The binder, an antibody Fv, covers a largely acidic patch of helices and loops on archaeal elongation factor 1-beta.

Target sequence: MSEVIISFRIMPESTDTDMEKLRERAETIISKAGEIGKVEIQPVAFGLKAIIIHAVMDESKGSPDNVEEELNQLEEVNRAEIIDVRRTVDI

Starting Fv: VH: QVQLVQSGAEVKKPGSSVKVSCKVSGGTFSRSYFNWVRQAPGQGLEWMGRIPVSNGNTNYAQKFQGRVTITADESTSTAYMELSSLRSEDTAVYYCARRESGSLKEIWGQGTMVTVSS VL: DIQMTQSPSSLSASVGDRVTITCQASQDVFYRLNWYQHKPGKAPNLLISDTDYLHTGVPSRFSGSGSGTHFTFTISSLQPEDIATYYCQHLNRDKIRTFGQGTKLEIK

A model of the two together, with the target as the first chain:
């Protein structure tokens, strides 16, 4: 069991955040530890939007918790969190 | 291009306050993050605090909590740092730095010398 | 709060020398460490972000490496214009920026 699908939710600090550039920064961080799958931008409330990034990560290569912490260190991020973890089936 | 111009040098007495301005030309002011950093003579760089213009939610270094106030005025595209209860140890060059949301690029003002002497 | 300790505190080197400066963080900062150059009379200048990303216009002789708690900053061939104090820096999740104490670089 070497691969998992990790879903990260990234909440920006404000409605004026440049969401495309934040997405690119987040993908750069996640790509050091895994492969980017689906990326979604979802409305949350009061004009605020979240970025959802689904990534395939190798358990032996890095920690999803470390990626989550790096995302939280981005200046324009209010909160980044893992919202789902699923193991891939062998194909 | 984006440029930051800070207010001129100041000489202050202990116990007074100083307010340093940082006027921005270019860029999108509402997406700016301003950081204030100082350097006392013979010392390293010391971060004081930040403000995201969009929401105004400041963060301050613990050392300056209660003495520093950082603000931004969208109508004049100007960020400010006010330091109160000045001491001789506050003699330093004060810098503003701007970063636009999502960018790694950072632009600095020229610095403002503040001298605190009795 | 995270503390950043640079080594050495100062050094002298000759033009053309390879210069290495290290930064040790008191906690794991992953890859989230930056390098600044500060020349007397000038504003600080961000050279390297996130361990090894050289900003546009920064000469290729500058490089960075490391992860976790140990980082290095290297000038492959020192030039006269590289005389400065160099700082490592980290931004934590509470949006606190911490600078190292600095490394003063001089020409012999």
């Amino acid at each position: 069991m070497s691969e998992v699908i990790i879903s990260f939710r990234i909440m920006p600090e404000s409605t004026d955040t440049d969401m495309e550039k934040l997405r690119e920064r987040a993908e750069t961080i996640i790509s050091k530890a895994g492969e980017i799958g689906k990326v979604e931008i979802q409305p949350v409330a009061f004009g605020l939007k979240a970025i959802i990034i689904h990534a395939v990560m190798d358990e032996s290569k890095g920690s999803p918790d470390n990626v989550e912490e790096e995302l939280n260190q981005l200046e324009e991020v209010n909160r980044a969190e893992i919202i789902d973890v699923r193991r891939t089936v062998d194909i | 291009q984006v440029q930051l111009v800070q207010s001129g040098a100041e000489v202050k007495k202990p116990g007074s306050s100083v307010k340093v301005s940082c006027k921005v030309s270019g860029g999108t002011f509402s997406r700016s993050y301003f950081n204030w950093v100082r350097q006392a003579p013979g010392q390293g760089l010391e971060w004081m605090g930040r403000i995201p213009v969009s929401n105004g939610n400041t963060n301050y270094a613990q050392k300056f909590q209660g003495r520093v106030t950082i603000t931004a005025d969208e109508s004049t595209s100007t960020a400010y740092m006010e330091l109160s209860s000045l001491r001789s140890e506050d003699t330093a060059v004060y810098y503003c730095a701007r970063r636009e949301s999502g960018s790694l690029k950072e632009i600095w003002g020229q610095g403002t010398m503040v001298t605190v002497s009795s | 709060d995270i503390q950043m300790t640079q080594s050495p505190s100062s050094l002298s080197a000759s033009v053309g020398d390879r210069v290495t400066i290290t930064c040790q963080a008191s906690q794991d900062v992953f890859y989230r460490l930056n390098w600044y150059q500060h020349k007397p009379g000038k504003a600080p200048n961000l050279l390297i972000s996130d361990t090894d990303y050289l900003h546009t216009g920064v000469p290729s002789r500058f490089s960075g490496s490391g992860s976790g708690t140990h980082f290095t900053f290297t000038i492959s061939s020192l030039q006269p214009e590289d005389i400065a104090t160099y700082y490592c820096q980290h931004l934590n999740r509470d949006k606190i920026r911490t600078f190292g104490q600095g490394t003063k670089l001089e020409i012999k």

Numbering runs sequentially along each chain rather than by an antibody scheme. Every structure and effect on binding here is computed from a model of the interface, and none is measured.

## Variant 1

Heavy-chain N35Q + light-chain F30E alters an asparagine that grazes target E75 and a phenylalanine resting against target N66, E69 and E70. The thing to know about this pair is that it greatly weakens the predicted interaction. No reliable pose emerges. A carboxylate facing E69 and E70 would plausibly be repelled, though N35Q may contribute. The starting design remains the current lead.

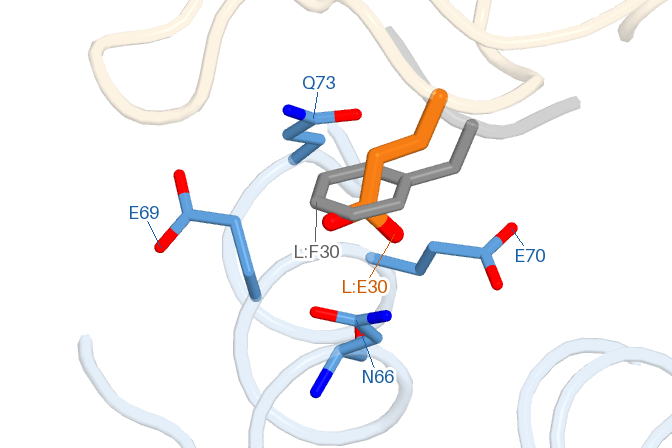
Light-chain F30E, overlaid on the earlier pose near target N66, E69, E70 and Q73, with the old side chain gray, the new one orange and target residues blue. The close-ups each come from a single predicted structure, whose polar contacts are dashed; the discussion ignores those that don't recur across predictions.

## Variant 2

Light-chain Y31H replaces a CDR-L1 tyrosine that only brushes target K32 and E70. Modeling suggests that the binder gains a great deal of affinity. The smaller histidine touches the same residues just as lightly, so the contacts do not explain the gain. This becomes the current lead.

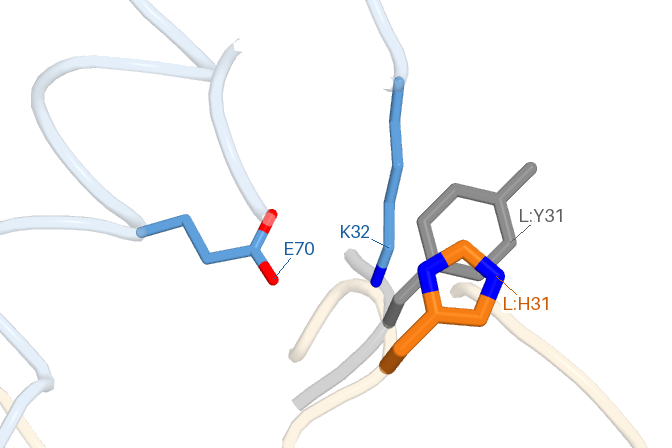
Light-chain Y31H beside target K32 and E70.

## Variant 3

Heavy-chain N55S + light-chain H31Y changes an asparagine hydrogen-bonded to the target E13 backbone and reverts the histidine near target K32 and E70. In the model, the pair appears to compromise binding severely, and it is dropped. Serine loses the backbone bond, while tyrosine settles against K32 and E70. Undoing the previous gain probably explains much of the loss, though N55S may add to it.

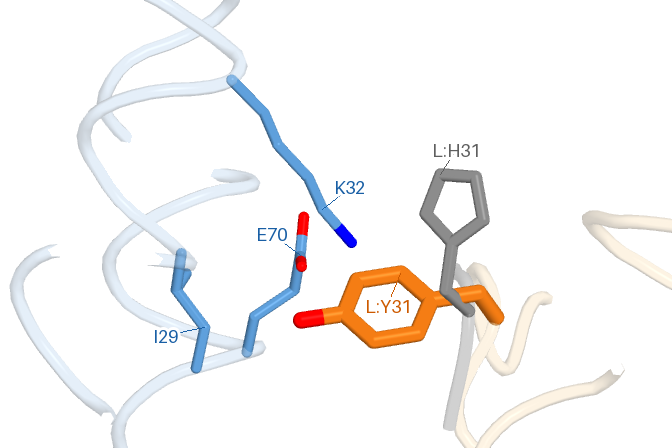
Light-chain H31Y with target I29, K32 and E70.

## Variant 4

Heavy-chain N55Y alone replaces that same CDR-H2 partner of the target E13 backbone. Judged against the current lead, the variant's predicted hold is looser. Tyrosine, like serine, merely skims target E13 and S14, suggesting that asparagine has the right reach for the hydrogen bond. N55 stays.

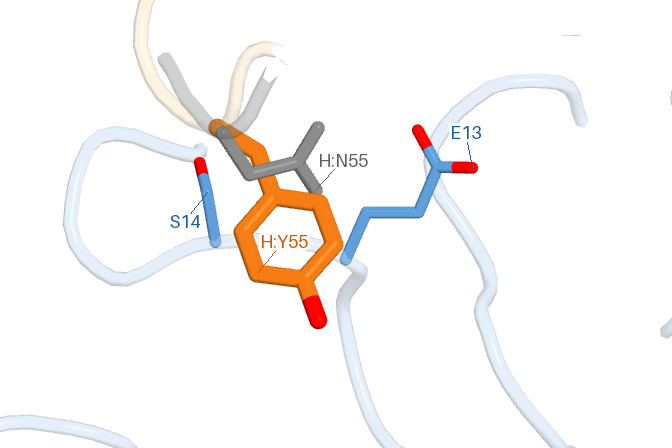
Heavy-chain N55Y near target E13 and S14.

## Variant 5

Heavy-chain Y33S + G102D alters a tyrosine that hydrogen-bonds to target E13 and lies against E75 and E76, and a glycine whose backbone bonds to target E76. The computed affinity holds steady, and neither edit is kept. Serine bonds to target E75, while aspartate loses the backbone bond and sits by the like-charged target D18. Light-chain R97 gains a salt bridge to E75, so gains and losses may cancel.

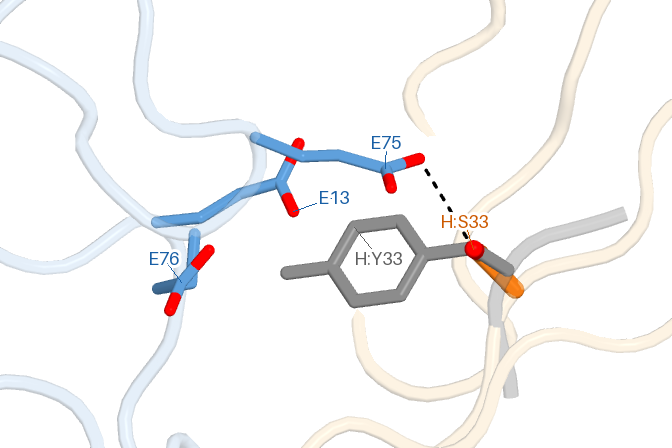
Heavy-chain Y33S with target E13, E75 and E76.

## Variant 6

Heavy-chain S30R + G102A changes a serine at the fringe of target D16 and the glycine bonded to target E76. The pair leaves the predicted interaction essentially alone, and the current lead stands. Arginine forms a salt bridge with D16, and alanine keeps the backbone bond while nestling against target K21, L22 and E76. Why these added contacts bring no gain is unclear.

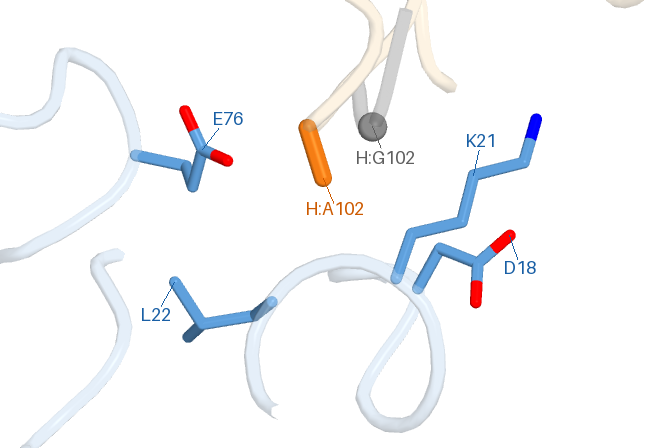
Heavy-chain G102A among target D18, K21, L22 and E76.

## Variant 7

Heavy-chain P52H + G102Y replaces a proline lying against target E13 and, again, the glycine bonded to target E76. Modeling suggests that the binder retains its affinity, and neither edit carries forward. Histidine still meets E13, while tyrosine trades the backbone bond for contact with target D18. Light-chain R97 again picks up target E75, perhaps offsetting that loss.

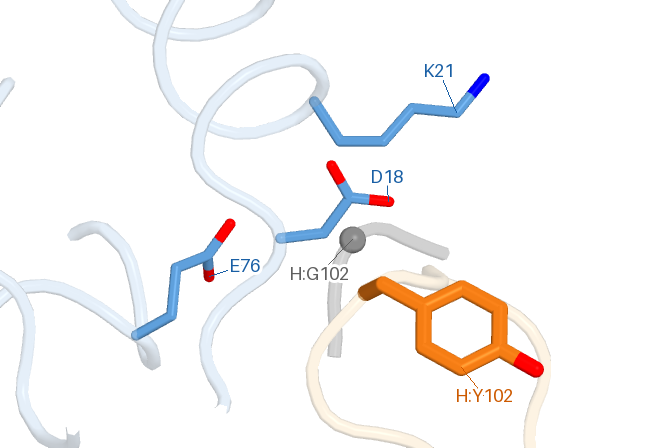
Heavy-chain G102Y with target D18, K21 and E76.

## Variant 8

Light-chain V29T + R93M alters a valine in marginal contact with target Q73 and an arginine that pairs with target E69 and hydrogen-bonds to N72. Computationally, this appears to compromise binding badly, and it is discarded. The model cannot place the variant with confidence. Methionine cannot form the salt bridge, making it the likelier cause, although neither edit is tested alone.

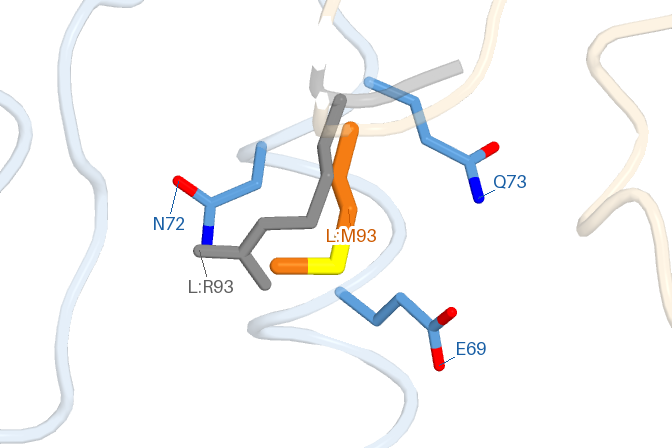
Light-chain R93M by target E69, N72 and Q73.

## Variant 9

Heavy-chain R31K + P52A changes an arginine that bonds to the target D16 backbone and pairs with D18, and the proline against target E13. Judged against the current lead, the modeled hold is firmer. Yet lysine only grazes D16, and alanine scarcely reaches E13. Removing proline might relax CDR-H2, but the contacts offer no explanation. Both edits enter the current lead.

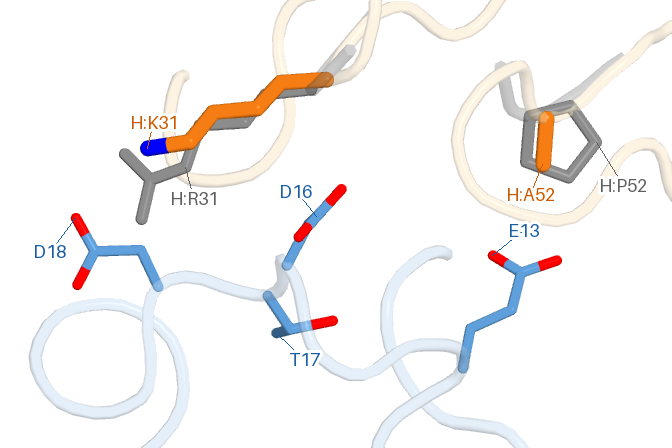
Heavy-chain R31K + P52A near target E13, D16, T17 and D18.

## Variant 10

Heavy-chain S30R + S101D replaces two serines, the first without steady target contact and the second lightly touching target T17, D18 and E76. The predicted affinity improves, and this becomes the current lead. Arginine pairs with target D16. Aspartate leans on T17 and hydrogen-bonds to the D18 backbone, despite the like charge of nearby E76. Gripping this loop from both CDR-H1 and CDR-H3 may help, but S30R brought no gain alongside G102A, so the credit stays with the pair.

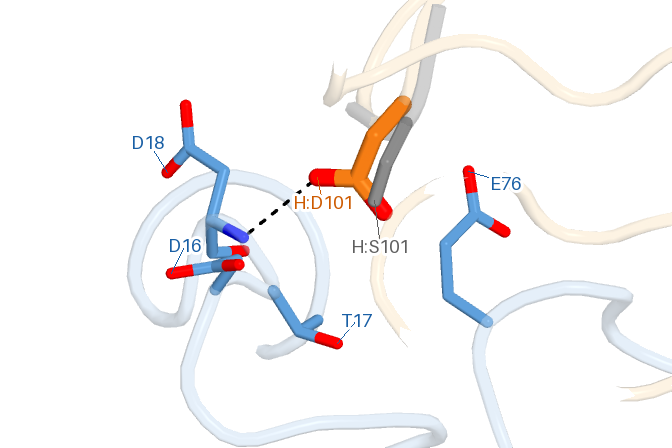
Heavy-chain S101D with target D16, T17, D18 and E76.

## Variant 11

Heavy-chain R30Q + light-chain F30I alters the arginine paired with target D16 and the phenylalanine spanning target N66, E69, E70 and Q73. The pair weakens the computed interaction and is set aside. Glutamine reduces the salt bridge to a neutral hydrogen bond, and isoleucine no longer rests on Q73. Either the lost charge or the reduced coverage could be responsible.

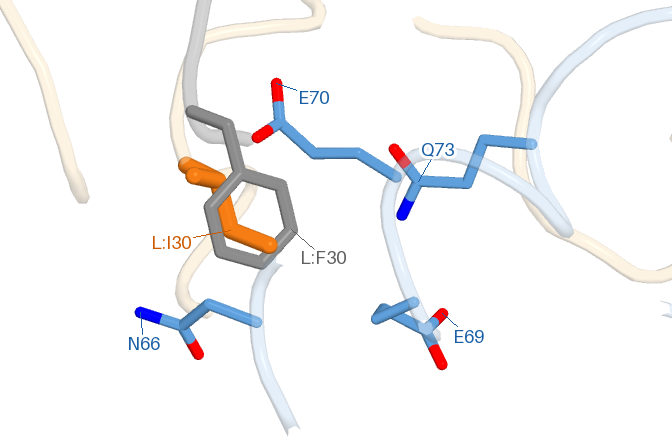
Heavy-chain R30Q's companion edit, light-chain F30I, with target N66, E69, E70 and Q73.

## Variant 12

Heavy-chain R50N + light-chain H90T changes an arginine salt-bridged to target E75 and a histidine lying against target Q73. Modeling suggests a large loss of affinity, so the current lead stands. Asparagine hardly reaches E75, threonine makes no lasting contact, and light-chain K95 loses its bond to the target L74 backbone. The shorter side chains probably leave this central region poorly supported.

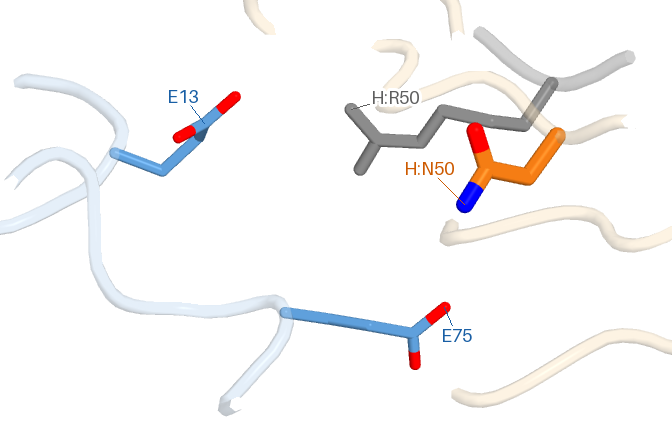
Heavy-chain R50N near target E13 and E75.

## Variant 13

Heavy-chain Y33G + light-chain N92K replaces the tyrosine covering target E13, E75 and E76 and an asparagine that brushes target Q73. In the model, this appears to compromise binding heavily, and both edits are dropped. No dependable pose is found. Serine was tolerated at heavy-chain 33 alongside G102D, so losing the ring is an incomplete explanation. Glycine's flexibility or the added lysine may matter.

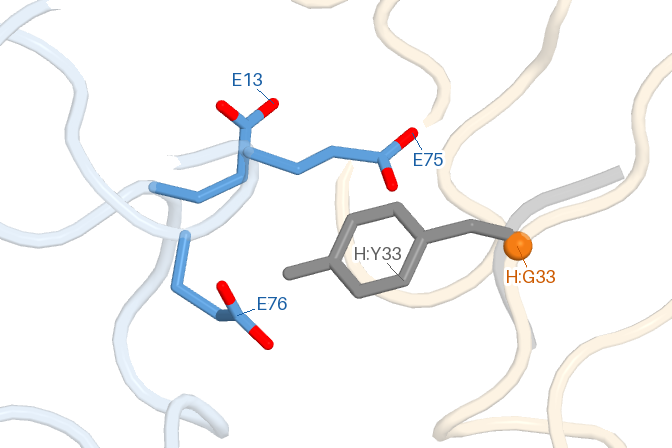
Heavy-chain Y33G, overlaid on the earlier pose with target E13, E75 and E76.

## Variant 14

Heavy-chain G102Y, now alone, replaces the CDR-H3 glycine bonded to target E76. Judged against the current lead, the predicted hold is looser, and glycine stays. Tyrosine lies against target D18 and K21, but the backbone bond disappears and heavy-chain R99 fits less closely against target E75. The ring may displace the loop, a cost that partner edits or the different background could have masked in variants 5 and 7, which also lost that bond.

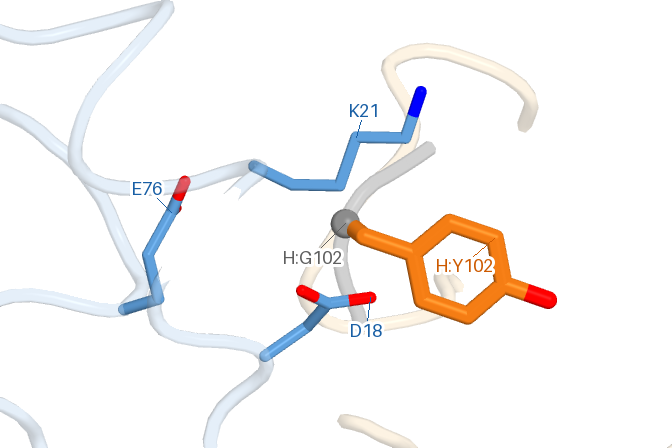
Heavy-chain G102Y beside target D18, K21 and E76.

## Variant 15

Heavy-chain R99K + D101S alters an arginine that pairs with target E75 and E76, close to the like-charged target R25, and the aspartate against target T17 and D18. The computed affinity declines, and neither edit is kept. Lysine pairs only with E75, and heavy-chain R50 shifts from E75 to target E13. Serine bonds to E76 and the D18 backbone but gives up T17. Arginine's broader head may span neighboring glutamates better, though the reversion could share responsibility.

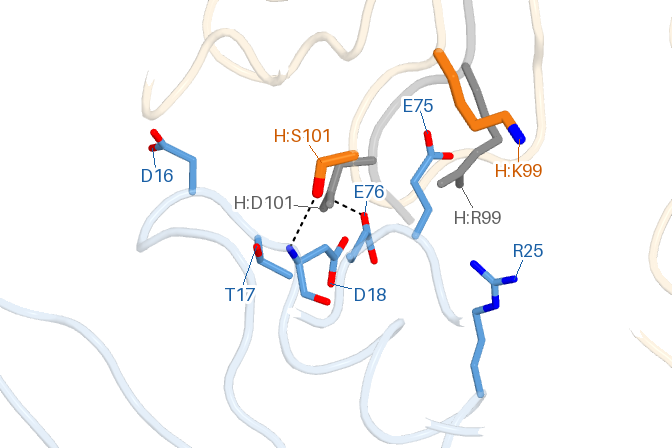
Heavy-chain R99K + D101S with target D16, T17, D18, R25, E75 and E76.

## The resulting design

Variant 10 is the best overall, carrying heavy-chain S30R + R31K + P52A + S101D and light-chain Y31H. It is predicted to bind far better than the start, with a confidently modeled interface.

Final Fv: VH: QVQLVQSGAEVKKPGSSVKVSCKVSGGTFRKSYFNWVRQAPGQGLEWMGRIAVSNGNTNYAQKFQGRVTITADESTSTAYMELSSLRSEDTAVYYCARREDGSLKEIWGQGTMVTVSS VL: DIQMTQSPSSLSASVGDRVTITCQASQDVFHRLNWYQHKPGKAPNLLISDTDYLHTGVPSRFSGSGSGTHFTFTISSLQPEDIATYYCQHLNRDKIRTFGQGTKLEIK

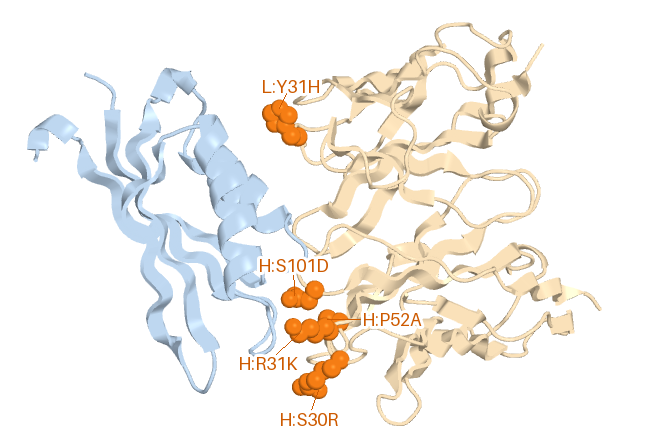
The final complex, with the target pale blue, the binder pale orange and side chains that differ from the start as orange spheres.

## What this target wants

The predictions favor long, positive side chains facing the target's acids: heavy-chain R50 and R99 and light-chain R97 around E75 and E76, light-chain R93 at E69, and heavy-chain R30 at D16. Charge alone is no guarantee, since variant 9 improves while giving up a salt bridge to target D18.

They also favor backbone hydrogen bonds, from heavy-chain N55 to target E13, D101 to target D18 and G102 to target E76, and from light-chain K95 to target L74 and V77. Rings cover the surface at heavy-chain Y33 and light-chain F30 and H90, though most evidence for these comes from paired edits. The clearest single preference is histidine over tyrosine at light-chain 31.

The models argue against tyrosine at heavy-chain 55 or 102. Less directly, they discourage an acid at light-chain 30, glycine at heavy-chain 33, and neutralizing the arginines that meet target D16, E69 and E75.